The target is an ABM domain-containing protein from an unclassified Gemmatimonadota bacterium, and the sequence shown may be just one domain of it. The binder is a nanobody.

Target sequence: MPKVLTAARVRVAAQNETEYVNTLRELSQFAEARGQRIWLFRNAKDPRLFIEFSESPTEMSHRAQASRLPEEIKLERRLQTIATYAPDAWELWSEVPVATASQA

Starting nanobody: QVQLVESGGGLVQAGGSLRLSCAASGSKFGGGTVGWYRQAPGKQRELVAAIYRFGSINYADSVKGRFTLSRDNAKNTVYLQMNSLKPEDTAVYYCNVLMVDEYWGQGTQVTVSS

The predicted pose of the binder on its target:
């Protein structure tokens, strides 16, 4: 199964930034338990625009379909109230290897 | 400002299937949390299925394996495929979108006869 990525563009008003980052940090703890990695970057020109990268070893682990905890759902709903996710935020991307076949 | 229109409800025999649709206008809900709730007479509204972060889907235990939630971003529409319907699935089904504000459809009746 290929690794997968979501790359979500997010707009966050200045007064919400601290809560947004803290909420995402809390969510990262659940993500790390599933082998998921999260990165957050600020746009170079617009300080209210961010991109969240989330990478997982499989599509199944990325979606955590077997066990979404109530605490996790609550944090995700909080994100939805303080940040505006782009319409294509949850589009899934599969890894296409670009490295040589020399790694075993 | 976002309008939600449900369709696909109706009367069906136990063991049958229905497909509910919820089309949104006014804004695209691709980045939001979207799903279906239901309310039977005399009961509280309960979550049936929702698409969350990463496109992950959460189902109520009572519908797992029988219901399938999916979305079509090009049509700005979310679907609930309901198979192996039981009389206890009888309820009004509501489309729900959380996207800064929370939006609800008017509801569509699903009635499952024995």
């Amino acid at each position: 199964m290929p690794k997968v990525l979501t790359a979500a563009r997010v707009r966050v008003a200045a007064q919400n930034e601290t809560e947004y980052v803290n909420t995402l940090r809390e969510l990262s703890q659940f993500a790390e338990a599933r082998g998921q990695r999260i990165w957050l970057f600020r746009n170079a020109k617009d300080p209210r625009l961010f991109i969240e990268f989330s990478e997982s070893p499989t599509e199944m682990s990325h979606r955590a379909q077997a066990s979404r905890l109530p605490e996790e759902i609550k944090l995700e709903r909080r994100l939805q109230t303080i940040a505006t996710y782009a319409p294509d935020a949850w589009e899934l991307w599969s890894e296409v290897p670009v490295a040589t076949a020399s790694q075993a | 400002q976002v309008q939600l229109v449900e369709s696909g409800g109706g009367l069906v025999q136990a063991g049958g299937s229905l497909r509910l649709s919820c089309a949104a206008s006014g804004s695209k809900f691709g980045g939001g949390t979207v799903g279906w709730y239901r309310q039977a007479p005399g009961k509280q509204r309960e979550l049936v299925a929702a698409i969350y972060r990463f496109g992950s889907i959460n189902y109520a235990d009572s519908v797992k394996g029988r219901f399938t939630l999916s979305r079509d971003n090009a049509k700005n529409t979310v679907y609930l495929q309901m198979n192996s319907l039981k009389p206890e699935d009888t309820a009004v089904y509501y489309c729900n979108v959380l996207m800064v504000d929370e939006y609800w459809g008017q509801g569509t009746q699903v009635t499952v006869s024995s």

Residues are numbered sequentially along each chain, without an antibody numbering scheme. The site on the target includes a helical stretch bearing I73, E76, R77, Q80 and T81, the following loop with Y85, P87 and W90, the strand residues E52 and S54, and the segment from H62 to R68. The nanobody meets it with its three binding loops, CDR1, CDR2 and CDR3.

All structures and effects on binding here are computed, and none has been tested by experiment. Each candidate is made from the best design so far, called the parent, and compared with it. Substitutions are always in the binder.

Q: What happens to binding with R53Y in CDR2 and L98Q in CDR3?

A: It likely goes down sharply. In the parent, R53 forms a salt bridge with target E52 and a hydrogen bond to Y85, while L98 rests against target R77, Q80 and T81. The candidate has no reliably modeled binding position. Losing either the charge or the nonpolar contact could be responsible.

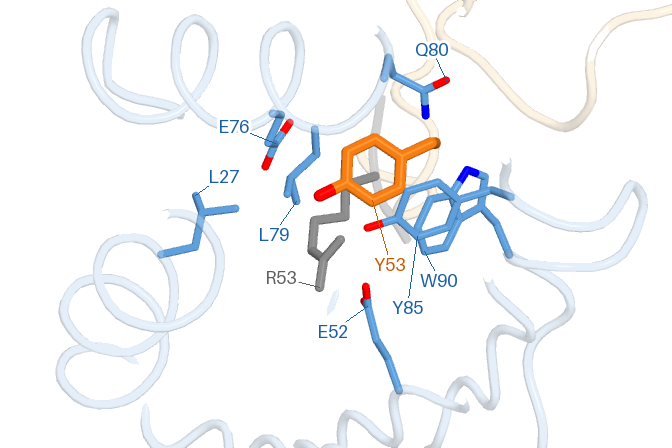
R53Y is overlaid on the parent's pose near target E52, E76, Y85 and W90, with the old side chain gray, the new one orange and target residues blue. Dashes in these pictures mark polar contacts in a single prediction; a bond that most other predictions lack is treated as absent in the text.

Q: Is the candidate with F54W in CDR2 and E102M in CDR3 a stronger binder than the parent?

A: No, it is predicted to be much weaker. The parent's F54 nestles among target T6, Q36, S54, H62 and W90, and its E102 pairs with target R77. Tryptophan may be too bulky, and methionine cannot form a salt bridge, but the candidate's placement is too uncertain to confirm either explanation.

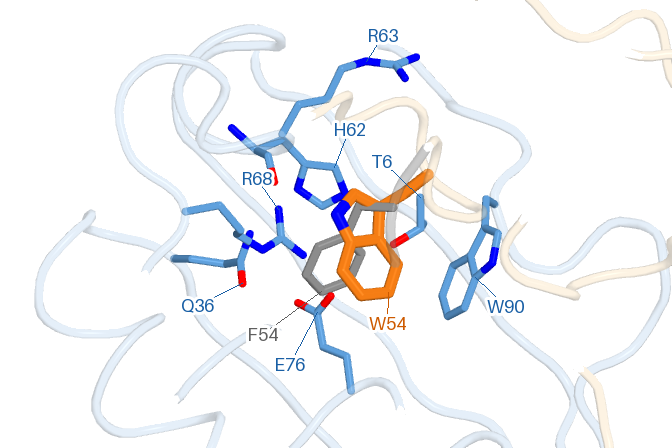
F54W is overlaid on the parent's pose among target T6, Q36, H62 and W90.

Q: Judge F54P with E102Y: does binding to the target drop?

A: Yes, a steep drop is predicted. No dependable complex emerges. Proline removes the aromatic ring that lies against target H62 and W90 and restricts the CDR2 backbone, while tyrosine gives up the negative charge facing target R77.

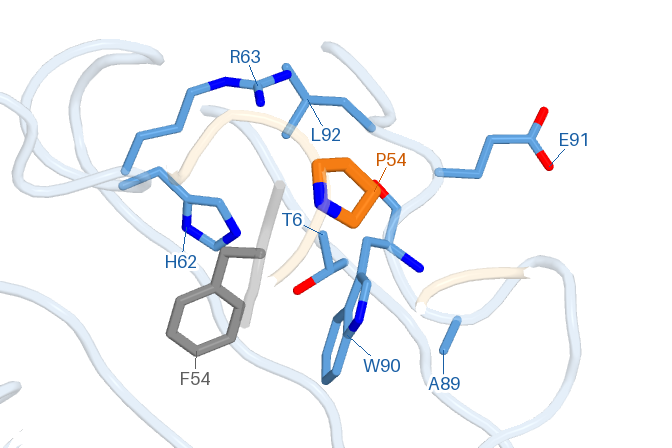
F54P is overlaid on the parent's pose near target T6, H62, R63 and W90.

Q: What happens to binding with K28D in CDR1 and N58Q in CDR2?

A: It likely goes up, and this candidate becomes the parent. Binder D28 lies against target P87 just as the lysine does. Binder Q58 keeps a faint contact with target I73 and now also grazes Q65. These small differences do not explain the gain.

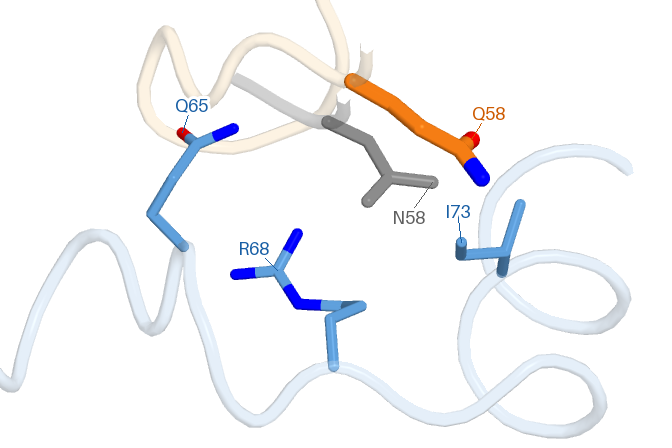
N58Q is shown with target Q65, R68 and I73.

Q: Does combining R53Y with L98V, M99D and V100G in CDR3 make a stronger binder?

A: No, it is expected to be far weaker. Binder Y53 makes broad contact but trades the salt bridge to target E52 for a hydrogen bond, and the shorter V98 no longer reaches target R77. Binder D99 and G100 add hydrogen bonds to the target backbone at Y85 and A83, while packing on target T6, I73 and P87 is lost elsewhere. New hydrogen bonds evidently do not guarantee a better prediction.

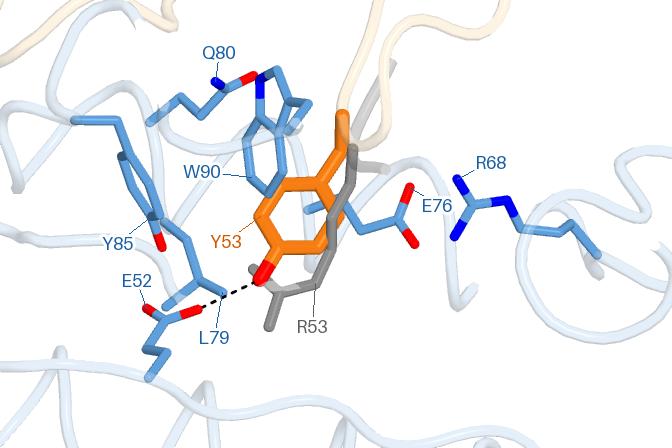
R53Y is shown with target E52, E76, L79, Y85 and W90.

Q: Judge G31F with T33R, both in CDR1: does binding drop?

A: Yes, predicted binding falls a long way. The parent's G31 hydrogen-bonds through its backbone to target Q80 and W90, and its T33 just brushes target R77 and Q80. The candidate cannot be placed with confidence. A phenyl ring may crowd that close approach, and arginine may repel target R77.

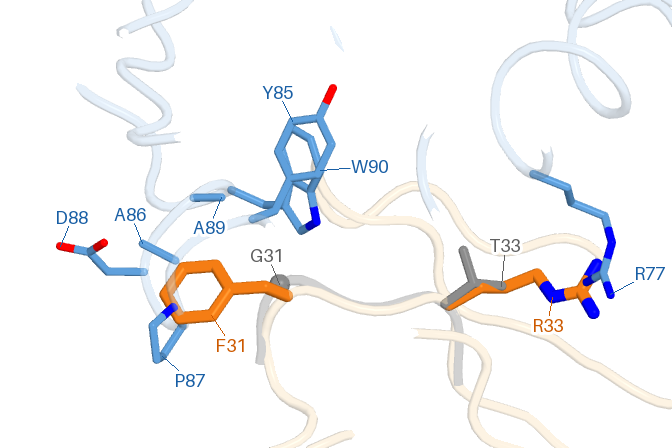
G31F and T33R are overlaid on the parent's pose near target R77, Y85, P87 and W90.

Q: What happens with G30F and G32Q in CDR1, plus L98D and E102F?

A: Binding likely goes down greatly. Both glycines only skim the target near W90, but they may permit a loop shape that larger residues resist. CDR3 also gives up the leucine and glutamate that contact target R77. Without a trustworthy complex, the cause stays open.

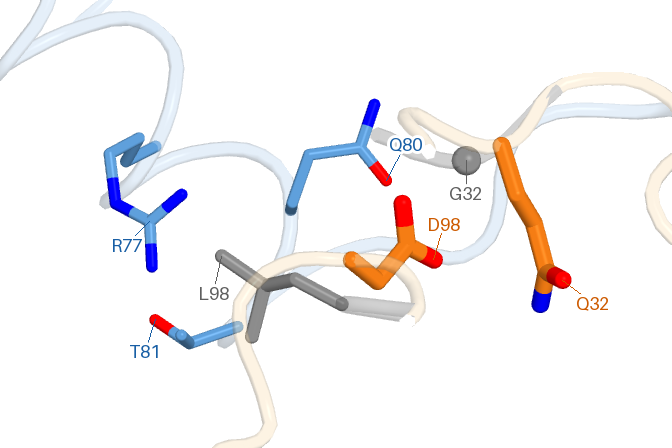
L98D and G32Q are overlaid on the parent's pose beside target R77, Q80 and T81.

Q: Is the candidate with R53H, F54Y and G55A in CDR2, plus L98H, stronger than the parent?

A: No, it is modeled as weaker. Binder H53, Y54 and A55 all touch target W90, but H53 lacks the salt bridge to target E52. Binder H98 hydrogen-bonds to target R77, which loses its salt bridge with binder E102. The missing charge pairs are a plausible cause.

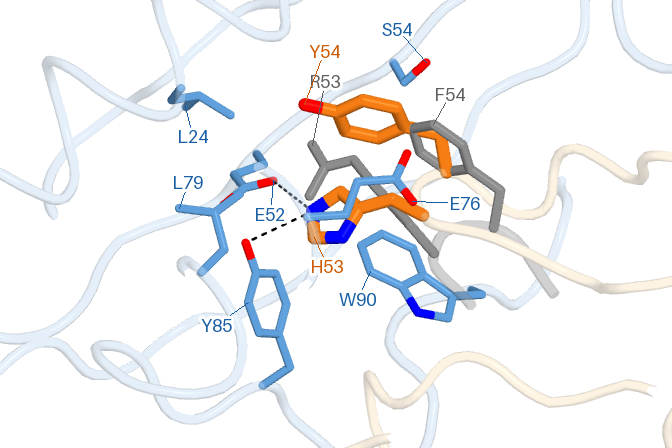
R53H and F54Y are shown with target E52, S54, E76, Y85 and W90.

Q: Judge F54M with S56H in CDR2: does binding drop?

A: Yes, it is expected to drop heavily. In the parent, F54 and S56 both touch target R63 and hydrogen-bond with it. Histidine may not fit where the small serine does, and methionine lacks phenylalanine's flat ring, though no reliable structure shows their contacts.

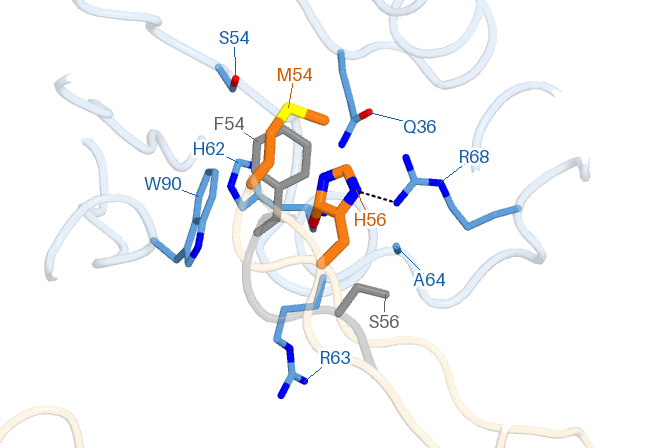
F54M and S56H are shown with target Q36, H62, R63 and W90.

Q: What happens to binding with G30L and G31V?

A: It likely declines steeply. No convincing binding position is found. Branched side chains may keep this glycine-rich part of CDR1 from bringing its backbone up to target Q80 and W90.

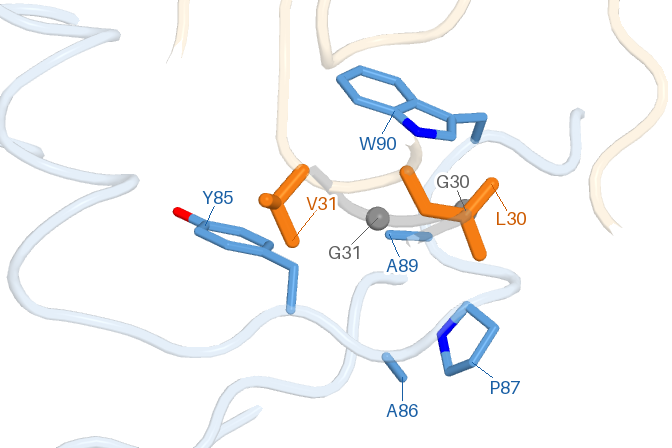
G31V and G30L are shown with target Y85, A86, P87 and W90.

Q: Do I57V in CDR2 and E102N give a stronger binder?

A: No, the prediction is much weaker binding. Binder I57 hydrogen-bonds to target Q65 through its backbone, which valine could also do, whereas asparagine cannot keep the salt bridge to target R77. That makes E102N the likelier cause, although it is not tested alone and the modeled complex is unreliable.

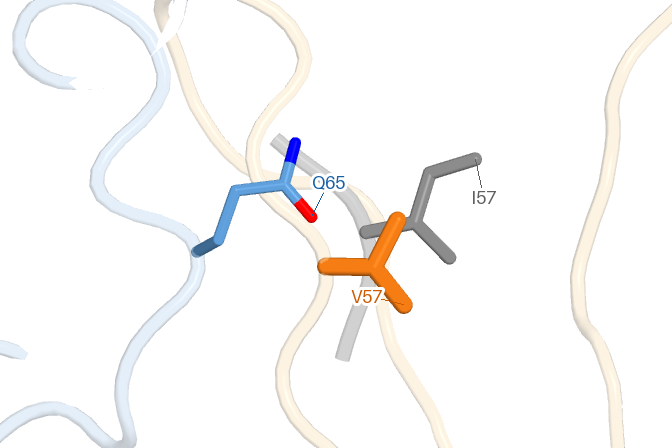
I57V is shown with target Q65.

Q: Judge G55M and S56G in CDR2, with M99L and V100G in CDR3: does binding drop?

A: No, it is predicted to climb, and all four substitutions pass into the new parent. Binder M55 reaches target W90, although positions 55 and 56 give up their hydrogen bonds to target R63. Where M99 makes only glancing contact, L99 lies against target T84 and Y85 and bonds backbone to backbone with Q80. Binder G100 adds a similar bond to target A83.

Elsewhere, binder T33 and framework residue Y37 gain hydrogen bonds to target Q80 and R77, respectively. A closer fit of CDR3 may contribute, but no single substitution can take the credit.

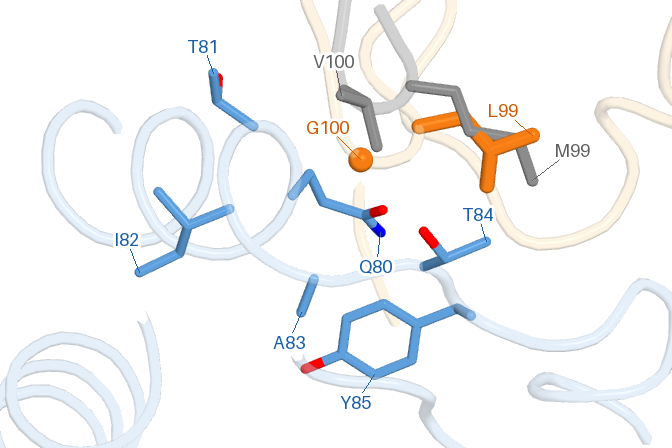
V100G and M99L are shown along target Q80 to Y85.

Q: What happens to binding with G30Y and R53Y?

A: It likely goes down by a wide margin. Tyrosine at binder position 53 again removes the charge that pairs with target E52, and at position 30 it adds bulk near target P87 and W90. The candidate's placement is uncertain, and either change could matter.

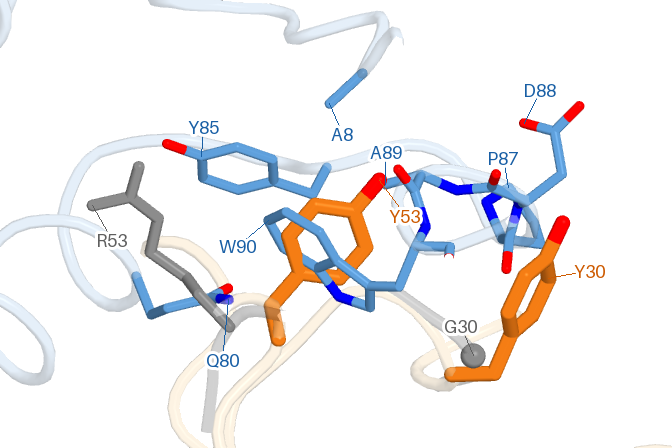
R53Y and G30Y are overlaid on the parent's pose near target Q80, Y85, P87 and W90.

Q: Is the candidate with G31L, G56S, Q58I and L98D stronger than the parent?

A: No, it is computed to be far weaker. No credible complex results. G56S restores an earlier residue, and Q58I alters a contact with target I73. The stronger suspects are G31L, which may obstruct the approach to target Q80 and W90, and L98D, which puts a charge where leucine rests on target R77 and Q80.

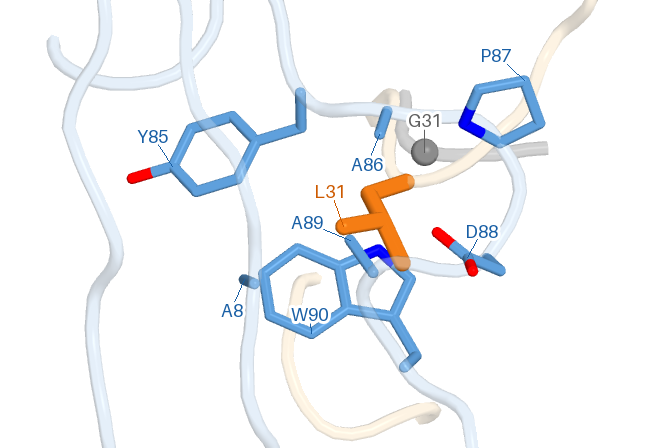
G31L is overlaid on the parent's pose beside target A8, Y85, P87 and W90.

Q: Judge T33S in CDR1 with D101A in CDR3: does binding drop?

A: No, predicted binding rises, and this candidate becomes the parent. Binder S33 still touches target Q80 but loses threonine's hydrogen bond, and A101 keeps the backbone bond to target T81. The new contacts lie elsewhere: binder Y52 meets target R68, and binder R53 gains a salt bridge with target E76 and contact with Y85. The smaller side chains may let the interface settle more favorably.

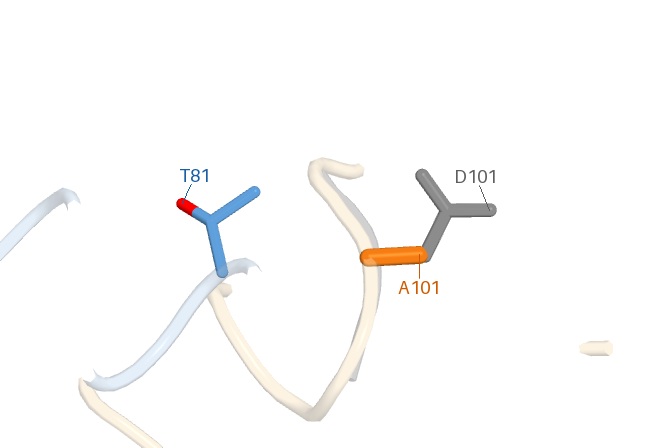
D101A is shown with target T81.

Q: What happens to binding with M55W and G56I?

A: It likely goes down. Binder W55 touches target W90 as methionine does, and I56 presses on target R63 and Q65, which glycine only grazes. However, binder Y52 and R53 lose contacts with target R68, and binder F54 leaves target Q36. The added bulk may displace the rest of CDR2.

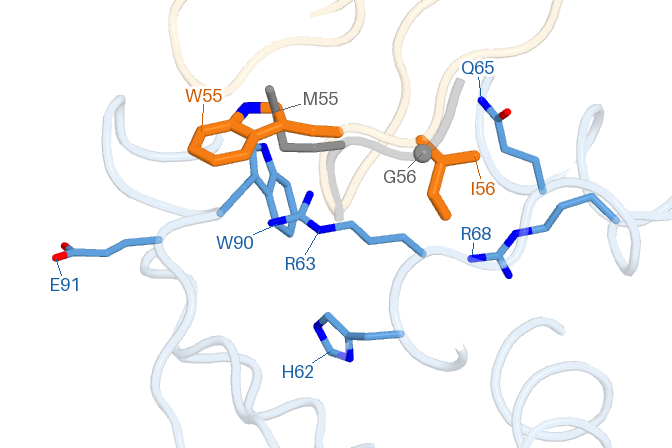
G56I and M55W are shown with target R63, Q65, R68 and W90.

Q: Do Y52L and F54M in CDR2, with N96D and A101K in CDR3, make a stronger binder?

A: No, it is predicted to be weaker. Binder L52 loses tyrosine's firm contact with target R68, I73 and E76, and binder R53 loses its salt bridge to target E76. These losses may outweigh binder D96 turning a hydrogen bond with target R77 into a salt bridge. Binder M54 retains most of phenylalanine's contacts, and K101 keeps the backbone bond to target T81.

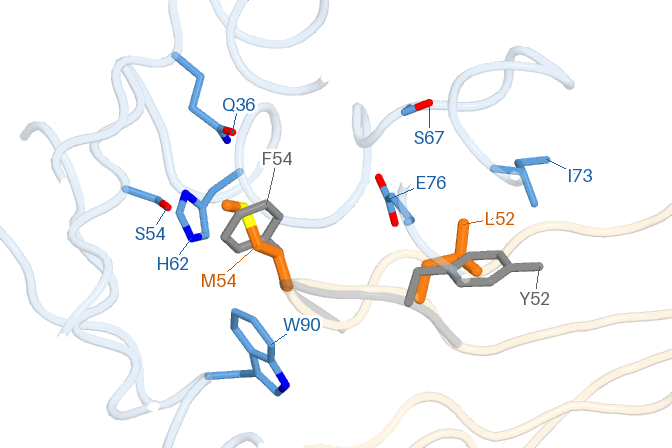
F54M and Y52L are shown with target Q36, H62, I73, E76 and W90.

The best design overall carries K28D, T33S, G55M, S56G, N58Q, M99L, V100G and D101A. It is predicted to bind far better than the starting nanobody, and its interface is modeled with confidence.

Final nanobody: QVQLVESGGGLVQAGGSLRLSCAASGSDFGGGSVGWYRQAPGKQRELVAAIYRFMGIQYADSVKGRFTLSRDNAKNTVYLQMNSLKPEDTAVYYCNVLLGAEYWGQGTQVTVSS

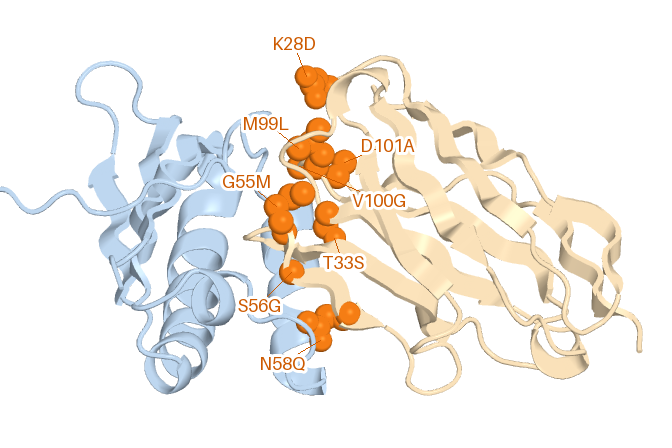
The final complex is shown with the target pale blue, the binder pale orange and the side chains that differ from the start as orange spheres.

For this target, the predictions favor a CDR2 with arginine at 53 to pair with target E52 and E76, tyrosine at 52 against target R68 and I73, and phenylalanine at 54 between target H62 and W90. Methionine at 55 and glycine at 56 fare better than the bulkier tryptophan and isoleucine. In CDR1, they favor glycines at 30 to 32, especially at 31, whose backbone bonds to target Q80 and W90, and a small residue at 33.

In CDR3, the favored arrangement has leucines at 98 and 99 for packing, small residues at 100 and 101 whose backbone pairs with target Q80, T81 and A83, and glutamate at 102 facing target R77. Because substitutions are always tested in groups, these preferences are inferences. On that evidence, avoid removing the charges at binder positions 53 and 102, putting a polar residue at 98, or crowding the CDR1 glycine positions with large side chains.